The binder covered a patch of an SDR family NAD(P)-dependent oxidoreductase from Thomasclavelia spiroformis, where a β-strand lay between two helices. One helix offered charged side chains and a tyrosine, the strand offered backbone groups for hydrogen bonding, and the other helix added a mixture of polar and aromatic surface. The binder was a nanobody of 126 residues, numbered here sequentially along the chain.

Target sequence: MEKDVVVLIGAGSIGVACARRIATGKHLIIGDINLKAAKKVEEDLYNAGFETSSIQVDLASRESILNVVKEALKYGNIKNVINAAGVSPSQAPIKKY

Starting nanobody: QVQLVESGGGLVQAGGSLRLSCAASGRNVSTFRMGWFRQAPGKEREIVGAITGVGGSTYYADSVRGRVTISRDYAQNTVYLQMNSLKPEDTAVYYCAATRIIDLVGASEEDDYLYWGQGTQVTVSS

In silico complex, binder last:
């Protein structure tokens, strides 16, 4: 069954808050260069009832970014990409694709 | 909250086949990467193979490539390991493991798997 997908890059509290608002009924992928951080956030959200997965991603690597897109597209249409890596709440970008 | 239970192990003659099952309960694991590991007597535990959640892409260790197939039944929340052309060196305890990491990068990294079964013994006689 194809679902809408939300990709969160940056496992910080601001990105998570954004993702929680829009991820109900969708598949939420948590990406971070620190895979342990992504896994921790993903596990917390999983325990809260979200459908979620994790992946390592390096924003300095085109190959890494393309891998995230490839894997996300297997779940369905990517509705949102939230880039919250190392940013404050007022500066966190949210992009739709 | 995920429990994994392996079954289907046992004694089999060399050259034979065996199908292991890993039944998941507690939560649906259809989006999880599932791994099969084994530990032979006197050896370190090693990856046999892994299968992604969506899309079902597979990875197999070189030692078993061509002789095993991992598949899954999403409706039954179950993953299978089909082993053919079994050899005495395939004798081991076989473990099912699960993670929500979505790709196959680092599939052999045991620390990346959050949930583990208790294992099932496979013994291959000559």
């Amino acid at each position: 069954m194809e679902k809408d997908v939300v990709v969160l890059i940056g496992a910080g509290s601001i990105g998570v808050a954004c993702a929680r608002r829009i991820a109900t009924g969708k598949h939420l992928i948590i990406g971070d260069i620190n895979l342990k951080a992504a896994k921790k956030v993903e596990e917390d959200l999983y325990n809260a009832g979200f459908e979620t997965s994790s992946i390592q991603v390096d924003l300095a690597s085109r190959e890494s970014i393309l891998n995230v897109v490839k894997e996300a597209l297997k779940y369905g249409n990517i509705k949102n990409v939230i880039n919250a890596a190392g940013v404050s709440p007022s500066q966190a970008p949210i992009k739709k694709y | 909250q995920v429990q994994l239970v392996e079954s289907g192990g046992g004694l089999v003659q060399a050259g034979g086949s065996l199908r292991l099952s890993c039944a998941a309960s507690g939560r649906n694991v259809s989006t999880f990467r599932m791994g099969w590991f084994r530990q032979a007597p006197g050896k370190e535990r090693e990856i046999v193979g892994a299968i992604t959640g969506v899309g079902g892409s597979t990875y197999y260790a070189d030692s078993v490539r061509g002789r095993v197939t991992i598949s899954r039944d999403y409706a039954q929340n179950t993953v299978y390991l089909q082993m053919n052309s079994l050899k005495p060196e395939d004798t081991a305890v076989y473990y099912c493991a699960a993670t929500r990491i979505i790709d196959l990068v680092g599939a052999s990294e045991e620390d990346d798997y959050l949930y583990w079964g208790q294992g099932t013994q496979v013994t291959v006689s000559s």

All structures and effects on binding described here were computed, and however reasonable they look, none was measured. Each step applied mutations to the template, the best design up to that point, and was ranked against it.

In the starting model, the nanobody's CDR3 reached across the patch. Its R100 and I102 made backbone hydrogen bonds with target S54 in the strand, while D111 and D112 met target K39. CDR1 lay against target Y46 and Y75, and CDR2 against K74 and Y75.

The first step combined I101→V, Y113→W and L114→R in CDR3. I101 had rested against target L35 and K39, Y113 had no lasting contact, and L114 grazed K39 and E43. The variant ranked better and became the template. V101 kept both partners, W113 brushed K39, and R114 lightly touched E43. A positive charge near that glutamate may have helped, but the gain belonged to the three mutations as a group.

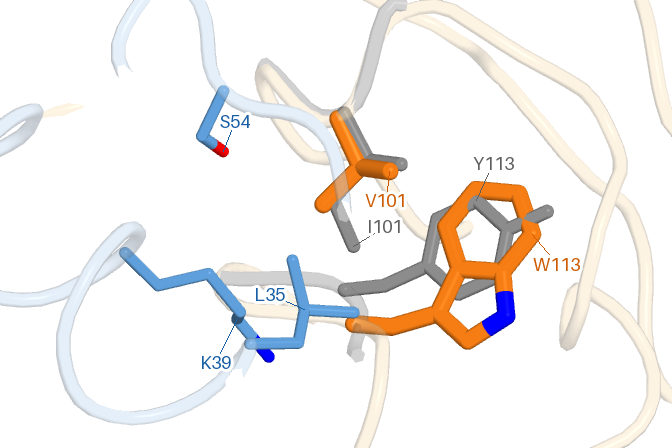
I101→V and Y113→W near target L35, K39 and S54, with old side chains in gray, new ones in orange and target residues in blue. The close-ups each come from a single predicted structure, whose polar contacts are dashed; the description keeps to bonds found in a majority of the models.

Next came F32→Y in CDR1, where the phenylalanine leaned on target Y46. The ranking was essentially unchanged, and the template stayed. The tyrosine only skimmed Y46, so its added hydroxyl appeared to be tolerated without bringing any benefit.

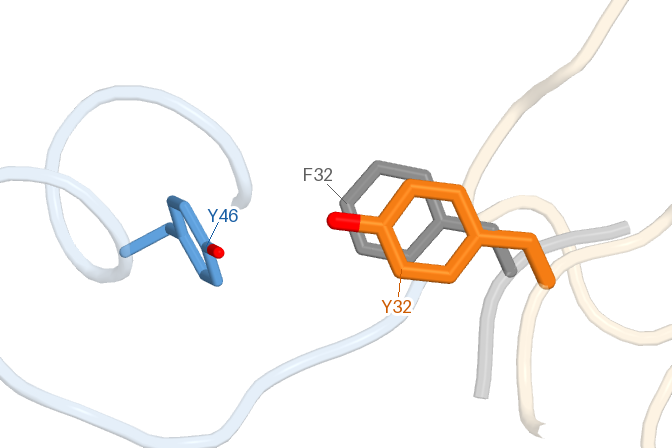
F32→Y beside target Y46.

R27→P altered another CDR1 residue that lay against target Y46. This design ranked far worse and could not be placed reliably on the target. Proline lacks both the reach of arginine and a backbone NH, and it restricts a loop's shape, any of which could have mattered.

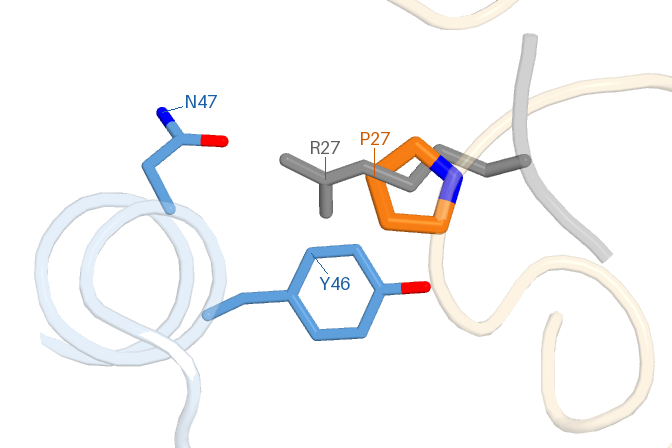
R27→P near target Y46 and N47, with the variant laid onto the earlier design's pose.

The fourth step joined R27→L, V54→Y and R114→N. On the target, R27 had touched Y46, the CDR2 residue V54 had nestled against K74 and Y75, and R114 had brushed E43. Together the mutations ranked worse, and the binding arrangement became uncertain. The loss of positive charge or crowding by the tyrosine might have been responsible.

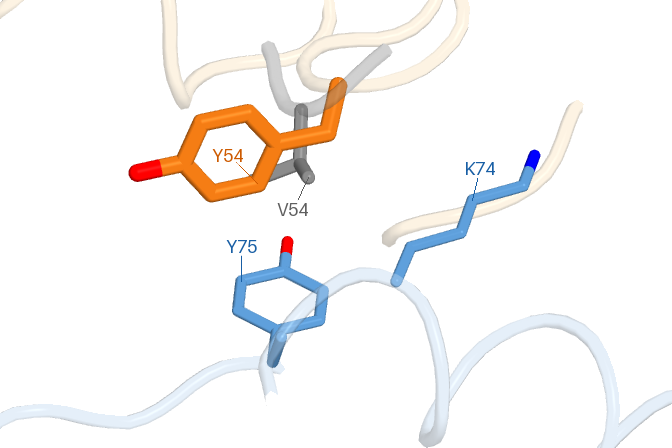
V54→Y beside target K74 and Y75.

R100→Y replaced a CDR3 arginine that lay along target E42, Y46 and T52, formed a salt bridge with E42, and hydrogen-bonded to the backbone at T52 and S54. The result ranked far worse, with no dependable model of the complex. Tyrosine retained bulk, but presumably could not stand in for a flexible, positive side chain beside a glutamate.

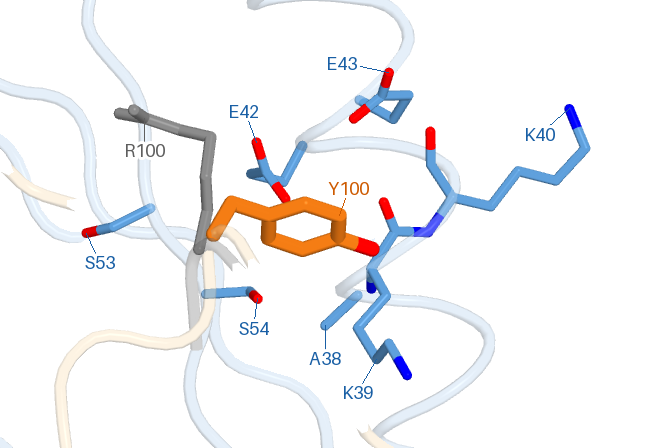
R100→Y near target K39, E42, E43 and S54, with the variant laid onto the earlier design's pose.

With R27→F, an aromatic ring replaced the arginine against target Y46. It ranked far worse and left the binder's position unresolved. Although two rings can stack, this site seemed to need something more particular to arginine, perhaps its flexibility or its hydrogen-bonding tip.

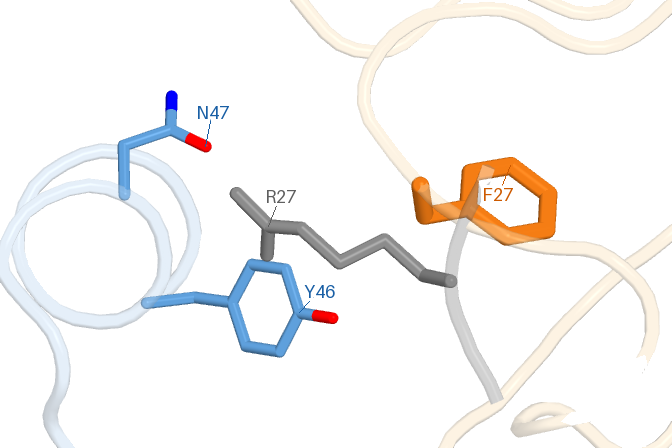
R27→F near target Y46 and N47.

The seventh step made F32→D, I102→Y and R114→L. F32 had contacted target Y46, and R114 had grazed E43. I102 sat among target I29, S53, I55, E71 and Y75, its backbone paired with S54. The combination ranked far worse and yielded no trustworthy pose. Tyrosine may have overfilled the space between strand and helix, while aspartate removed a nonpolar partner for Y46.

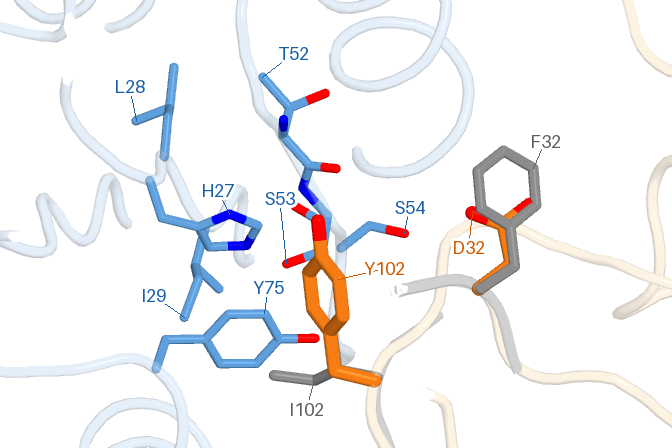
I102→Y and F32→D with target I29, S53, S54 and Y75, the variant laid onto the earlier design's pose.

R27→L, R100→N and R114→M then exchanged the arginines that met target Y46, bridged to E42 and brushed E43, respectively. The design ranked far worse, and its placement was doubtful. Stripping positive charge from the face opposite an acidic stretch of helix was a likely cause, though the shares could not be separated.

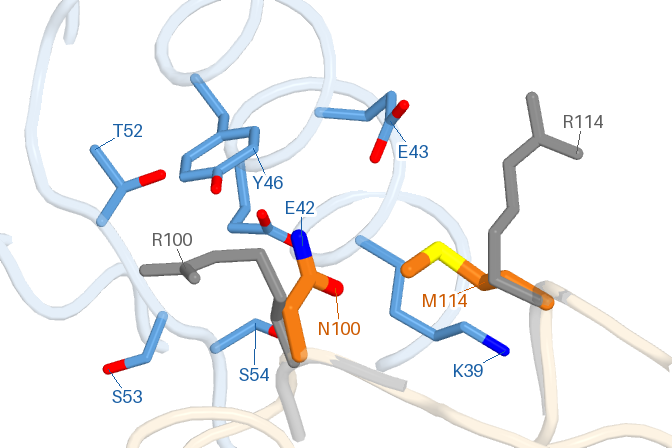
R100→N and R114→M near target E42, E43 and Y46, with the variant laid onto the earlier design's pose.

R100→G removed the side chain that reached target E42, Y46 and T52. This too ranked far worse, without a credible pose. Glycine could in principle still bond to the backbone of target S54, so the result suggested that the arginine side chain was needed to anchor the loop. Crowding could not explain a loss with so small a residue.

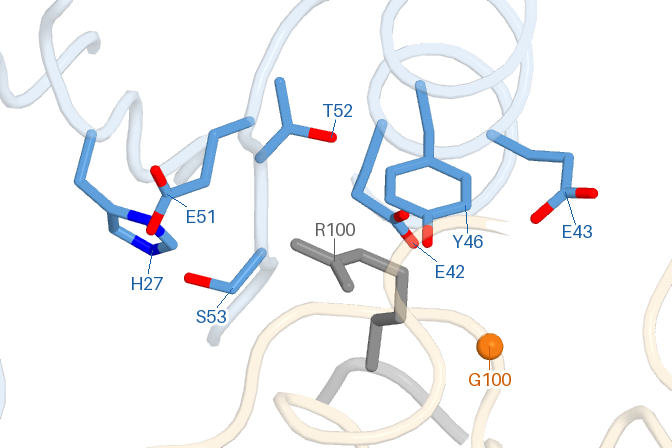
R100→G near target E42, Y46 and T52, with the variant laid onto the earlier design's pose.

The tenth step was N28→G, at a CDR1 asparagine with no persistent target contact. The variant ranked far better and became the template. G28 made no steady contact either, but its neighbour R27 gained hydrogen bonds with target Y46, involving the backbone of each residue, and settled against G49. Glycine can adopt backbone angles that are costly for other residues, and it probably let the loop present R27 more closely to the end of the helix.

In this template, R27 also bonded to the backbone of target F50, and R114 formed a salt bridge with E43.

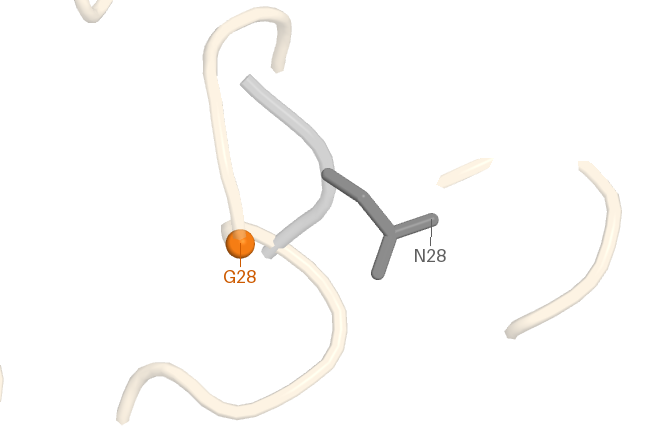
N28→G, with the old binder laid onto the new pose and no target residue close enough to be drawn.

V101→G, V105→G and S108→G followed in CDR3. V101 had rested on target L35 and K39, V105 had skimmed Q56, and S108 had no regular partner. The triple mutant ranked far worse and had no well-defined position on the target. The glycines may have loosened the loop that paired with the strand, besides removing the valine's nonpolar contact.

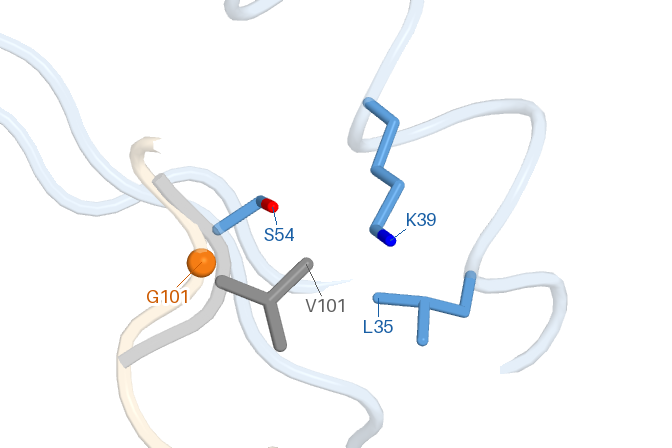
V101→G near target L35, K39 and S54.

D103→E lengthened a CDR3 side chain that fitted against target I55 and E71 and hydrogen-bonded to N67. It ranked worse. The glutamate kept the bond to N67 but lost the close fit with I55 and E71. Elsewhere, D112 lost its backbone bond to target K39, and R27 gained a bond to the backbone of G49. Since the charge was unchanged, the extra length was the probable difficulty.

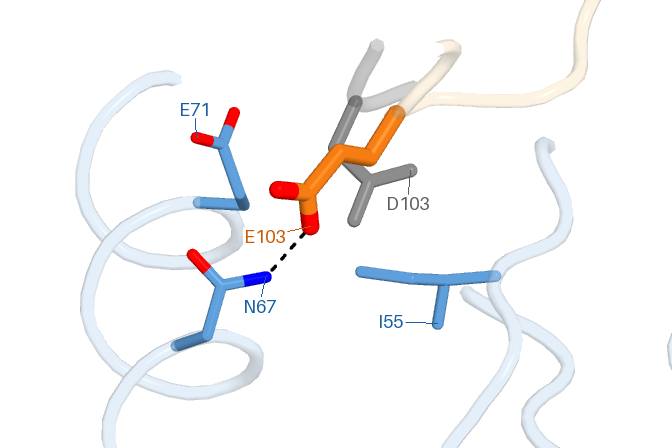
D103→E with target I55, N67 and E71.

The thirteenth step brought together R27→W, T31→V and V101→D. R27 had held target Y46, G49 and F50, T31 in CDR1 had touched Y75, and V101 had contacted L35 and K39. The outcome ranked far worse, with no convincing complex. Tryptophan was unlikely to reproduce the arginine's hydrogen bonds, and aspartate put a charge beside a leucine, but neither effect was isolated.

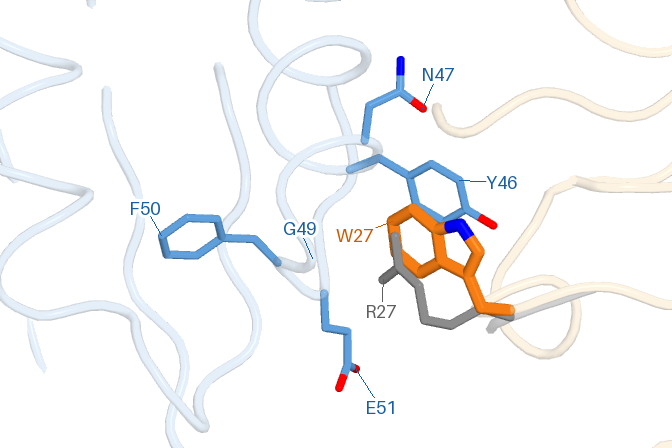
R27→W near target Y46, G49 and F50, with the variant laid onto the earlier design's pose.

I102→H, D112→W and R114→N were applied next. I102 had occupied the space bounded by target I29, S53, E71 and Y75, the backbone of D112 had bonded to K39, and R114 had paired with E43. The design ranked far worse.

Its modelled contacts were nevertheless plentiful. H102 kept the backbone pairing with target S54 and added hydrogen bonds to S53 and E71, while W112 spread over L35, K36 and K39. N114 hydrogen-bonded to E43, and R27 to the backbone of G49. Against this, the salt bridge to E43 was gone, as were the bond from position 112 to K39 and the contact of D103 with I55. Burying a polar ring may also have been costly, but the contacts alone did not explain so large a drop.

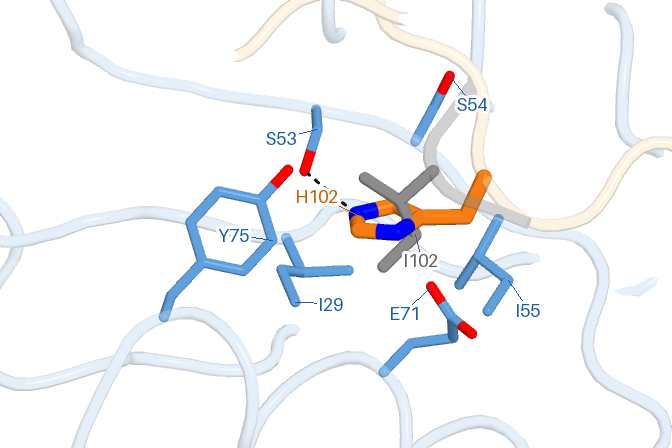
I102→H among target I29, S53, S54, I55, E71 and Y75.

Another step combined R27→F, D103→A and D111→N. R27 had engaged the target around Y46, D103 had met I55, N67 and E71, and the backbone of D111 had bonded to K39. This variant ranked far worse, and its pose was unreliable. R27→F had been damaging by itself in the earlier template and might have sufficed here, so little could be learned about D111.

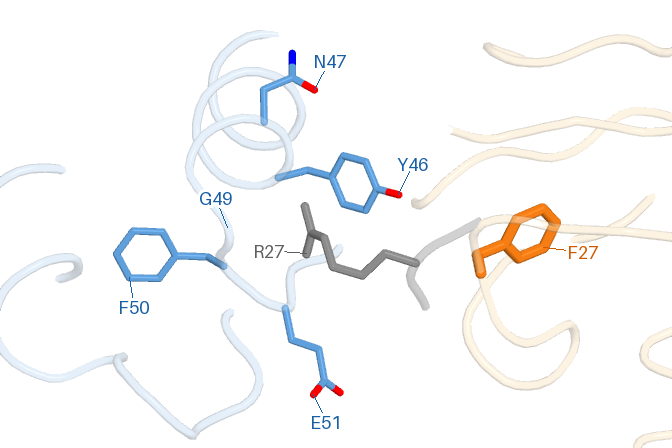
R27→F near target Y46, G49 and F50, with the variant laid onto the earlier design's pose.

The sixteenth step made S57→F, D103→S and D112→E. S57 in CDR2 had grazed target K74, D103 had fitted against I55 and E71 while bonding to N67, and D112 had held K39 through its backbone. The set ranked worse. F57 pressed against K74, and E112 added contact with L35 while keeping the bond to K39, but S103 only brushed I55 and N67. The losses at position 103 plausibly outweighed the added surface.

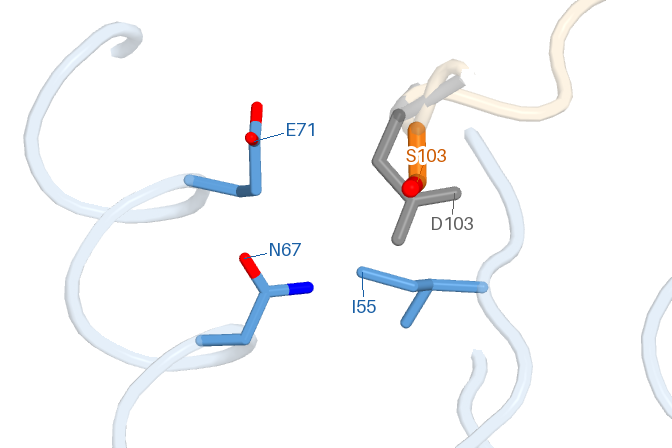
D103→S with target I55, N67 and E71.

V54→I, R100→E and R114→F changed the valine against target K74 and Y75 and the arginines bridged to E42 and E43. The mutant ranked far worse, and where it would sit remained unclear. Neither salt bridge was possible any longer, and E100 would probably have repelled E42, which left the modest change at position 54 impossible to judge.

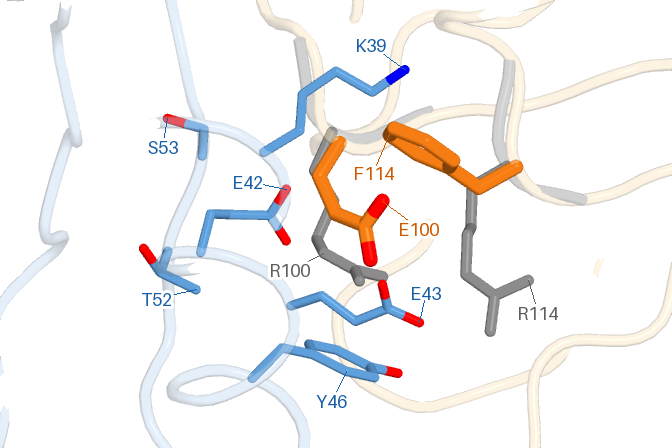
R100→E and R114→F near target E42, E43 and Y46, with the variant laid onto the earlier design's pose.

I102→W enlarged the residue lodged among target I29, S53, E71 and Y75. On its own, it ranked far worse and gave no secure pose. As the variants carrying tyrosine and histidine here had also suggested, the site seemed to suit a compact, branched aliphatic group more than a flat ring.

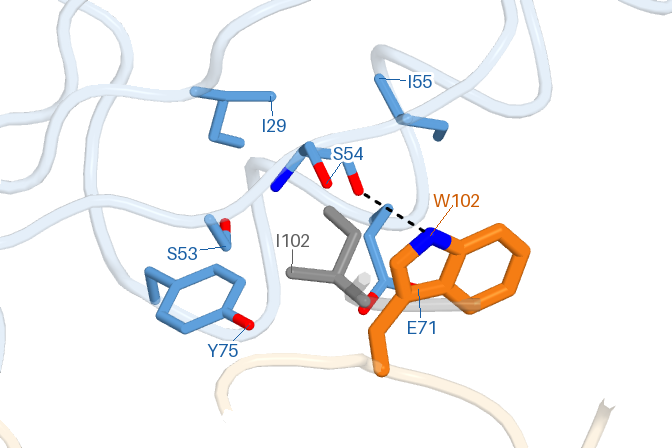
I102→W among target I29, S53, S54, I55, E71 and Y75.

The nineteenth step combined V101→S, D103→T and D112→F. V101 had lain against target L35 and K39, D103 had contacted I55, N67 and E71, and D112 had bonded to K39. The design ranked worse. S101 now hydrogen-bonded to target S54 and T103 to the backbone of Q56, each in place of its former contacts. F112 touched L35 and kept the backbone bond to K39. Elsewhere, the binder's V2 reached target Y46 and R27 bonded to the backbone of G49. The new interactions apparently did not repay the lost fit at positions 101 and 103.

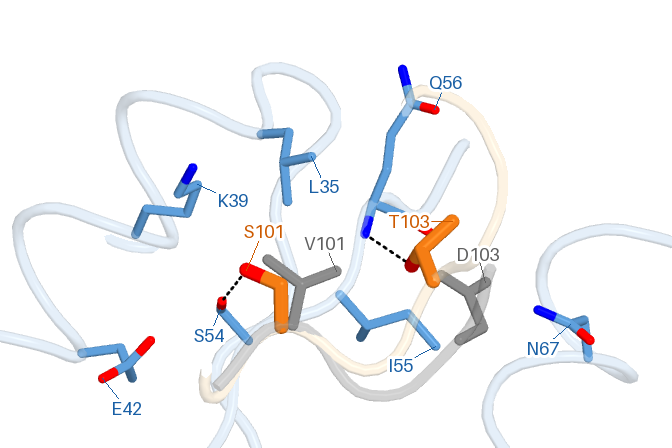
D103→T and V101→S with target L35, K39, S54, I55, Q56 and N67.

The best design overall was the template from the tenth step, carrying N28→G, I101→V, Y113→W and L114→R. It ranked far better than the starting nanobody, and its interface was predicted with confidence.

Final nanobody: QVQLVESGGGLVQAGGSLRLSCAASGRGVSTFRMGWFRQAPGKEREIVGAITGVGGSTYYADSVRGRVTISRDYAQNTVYLQMNSLKPEDTAVYYCAATRVIDLVGASEEDDWRYWGQGTQVTVSS

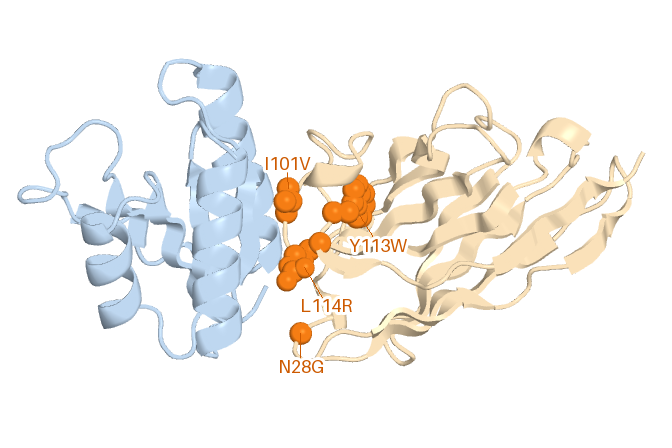
The whole final complex, with the target in pale blue, the binder in pale orange and the side chains that differ from the start as orange spheres.

For this target, the predictions favored a CDR3 whose backbone paired with target S54 through positions 100 and 102. They favored arginine at 100 to meet target E42, a compact aliphatic residue at 102 against I29 and Y75, and the short aspartate at 103 beside I55, N67 and E71. In CDR1 they favored arginine at 27 to engage target Y46 and the loop beyond it, with glycine next door at 28.

Supporting roles, less directly tested, went to a small nonpolar residue at 101 against target L35 and K39, arginine at 114 opposite E43, and backbone bonds from 111 and 112 to K39. The binder's T31 and V54 covered target Y75, and either phenylalanine or tyrosine served at 32 beside Y46.

The predictions argued against replacing R27 or R100, putting a ring at 102, lengthening or trimming D103, and introducing several glycines into CDR3 at once. Added hydrogen bonds or aromatic surface did not compensate in designs that gave up these features.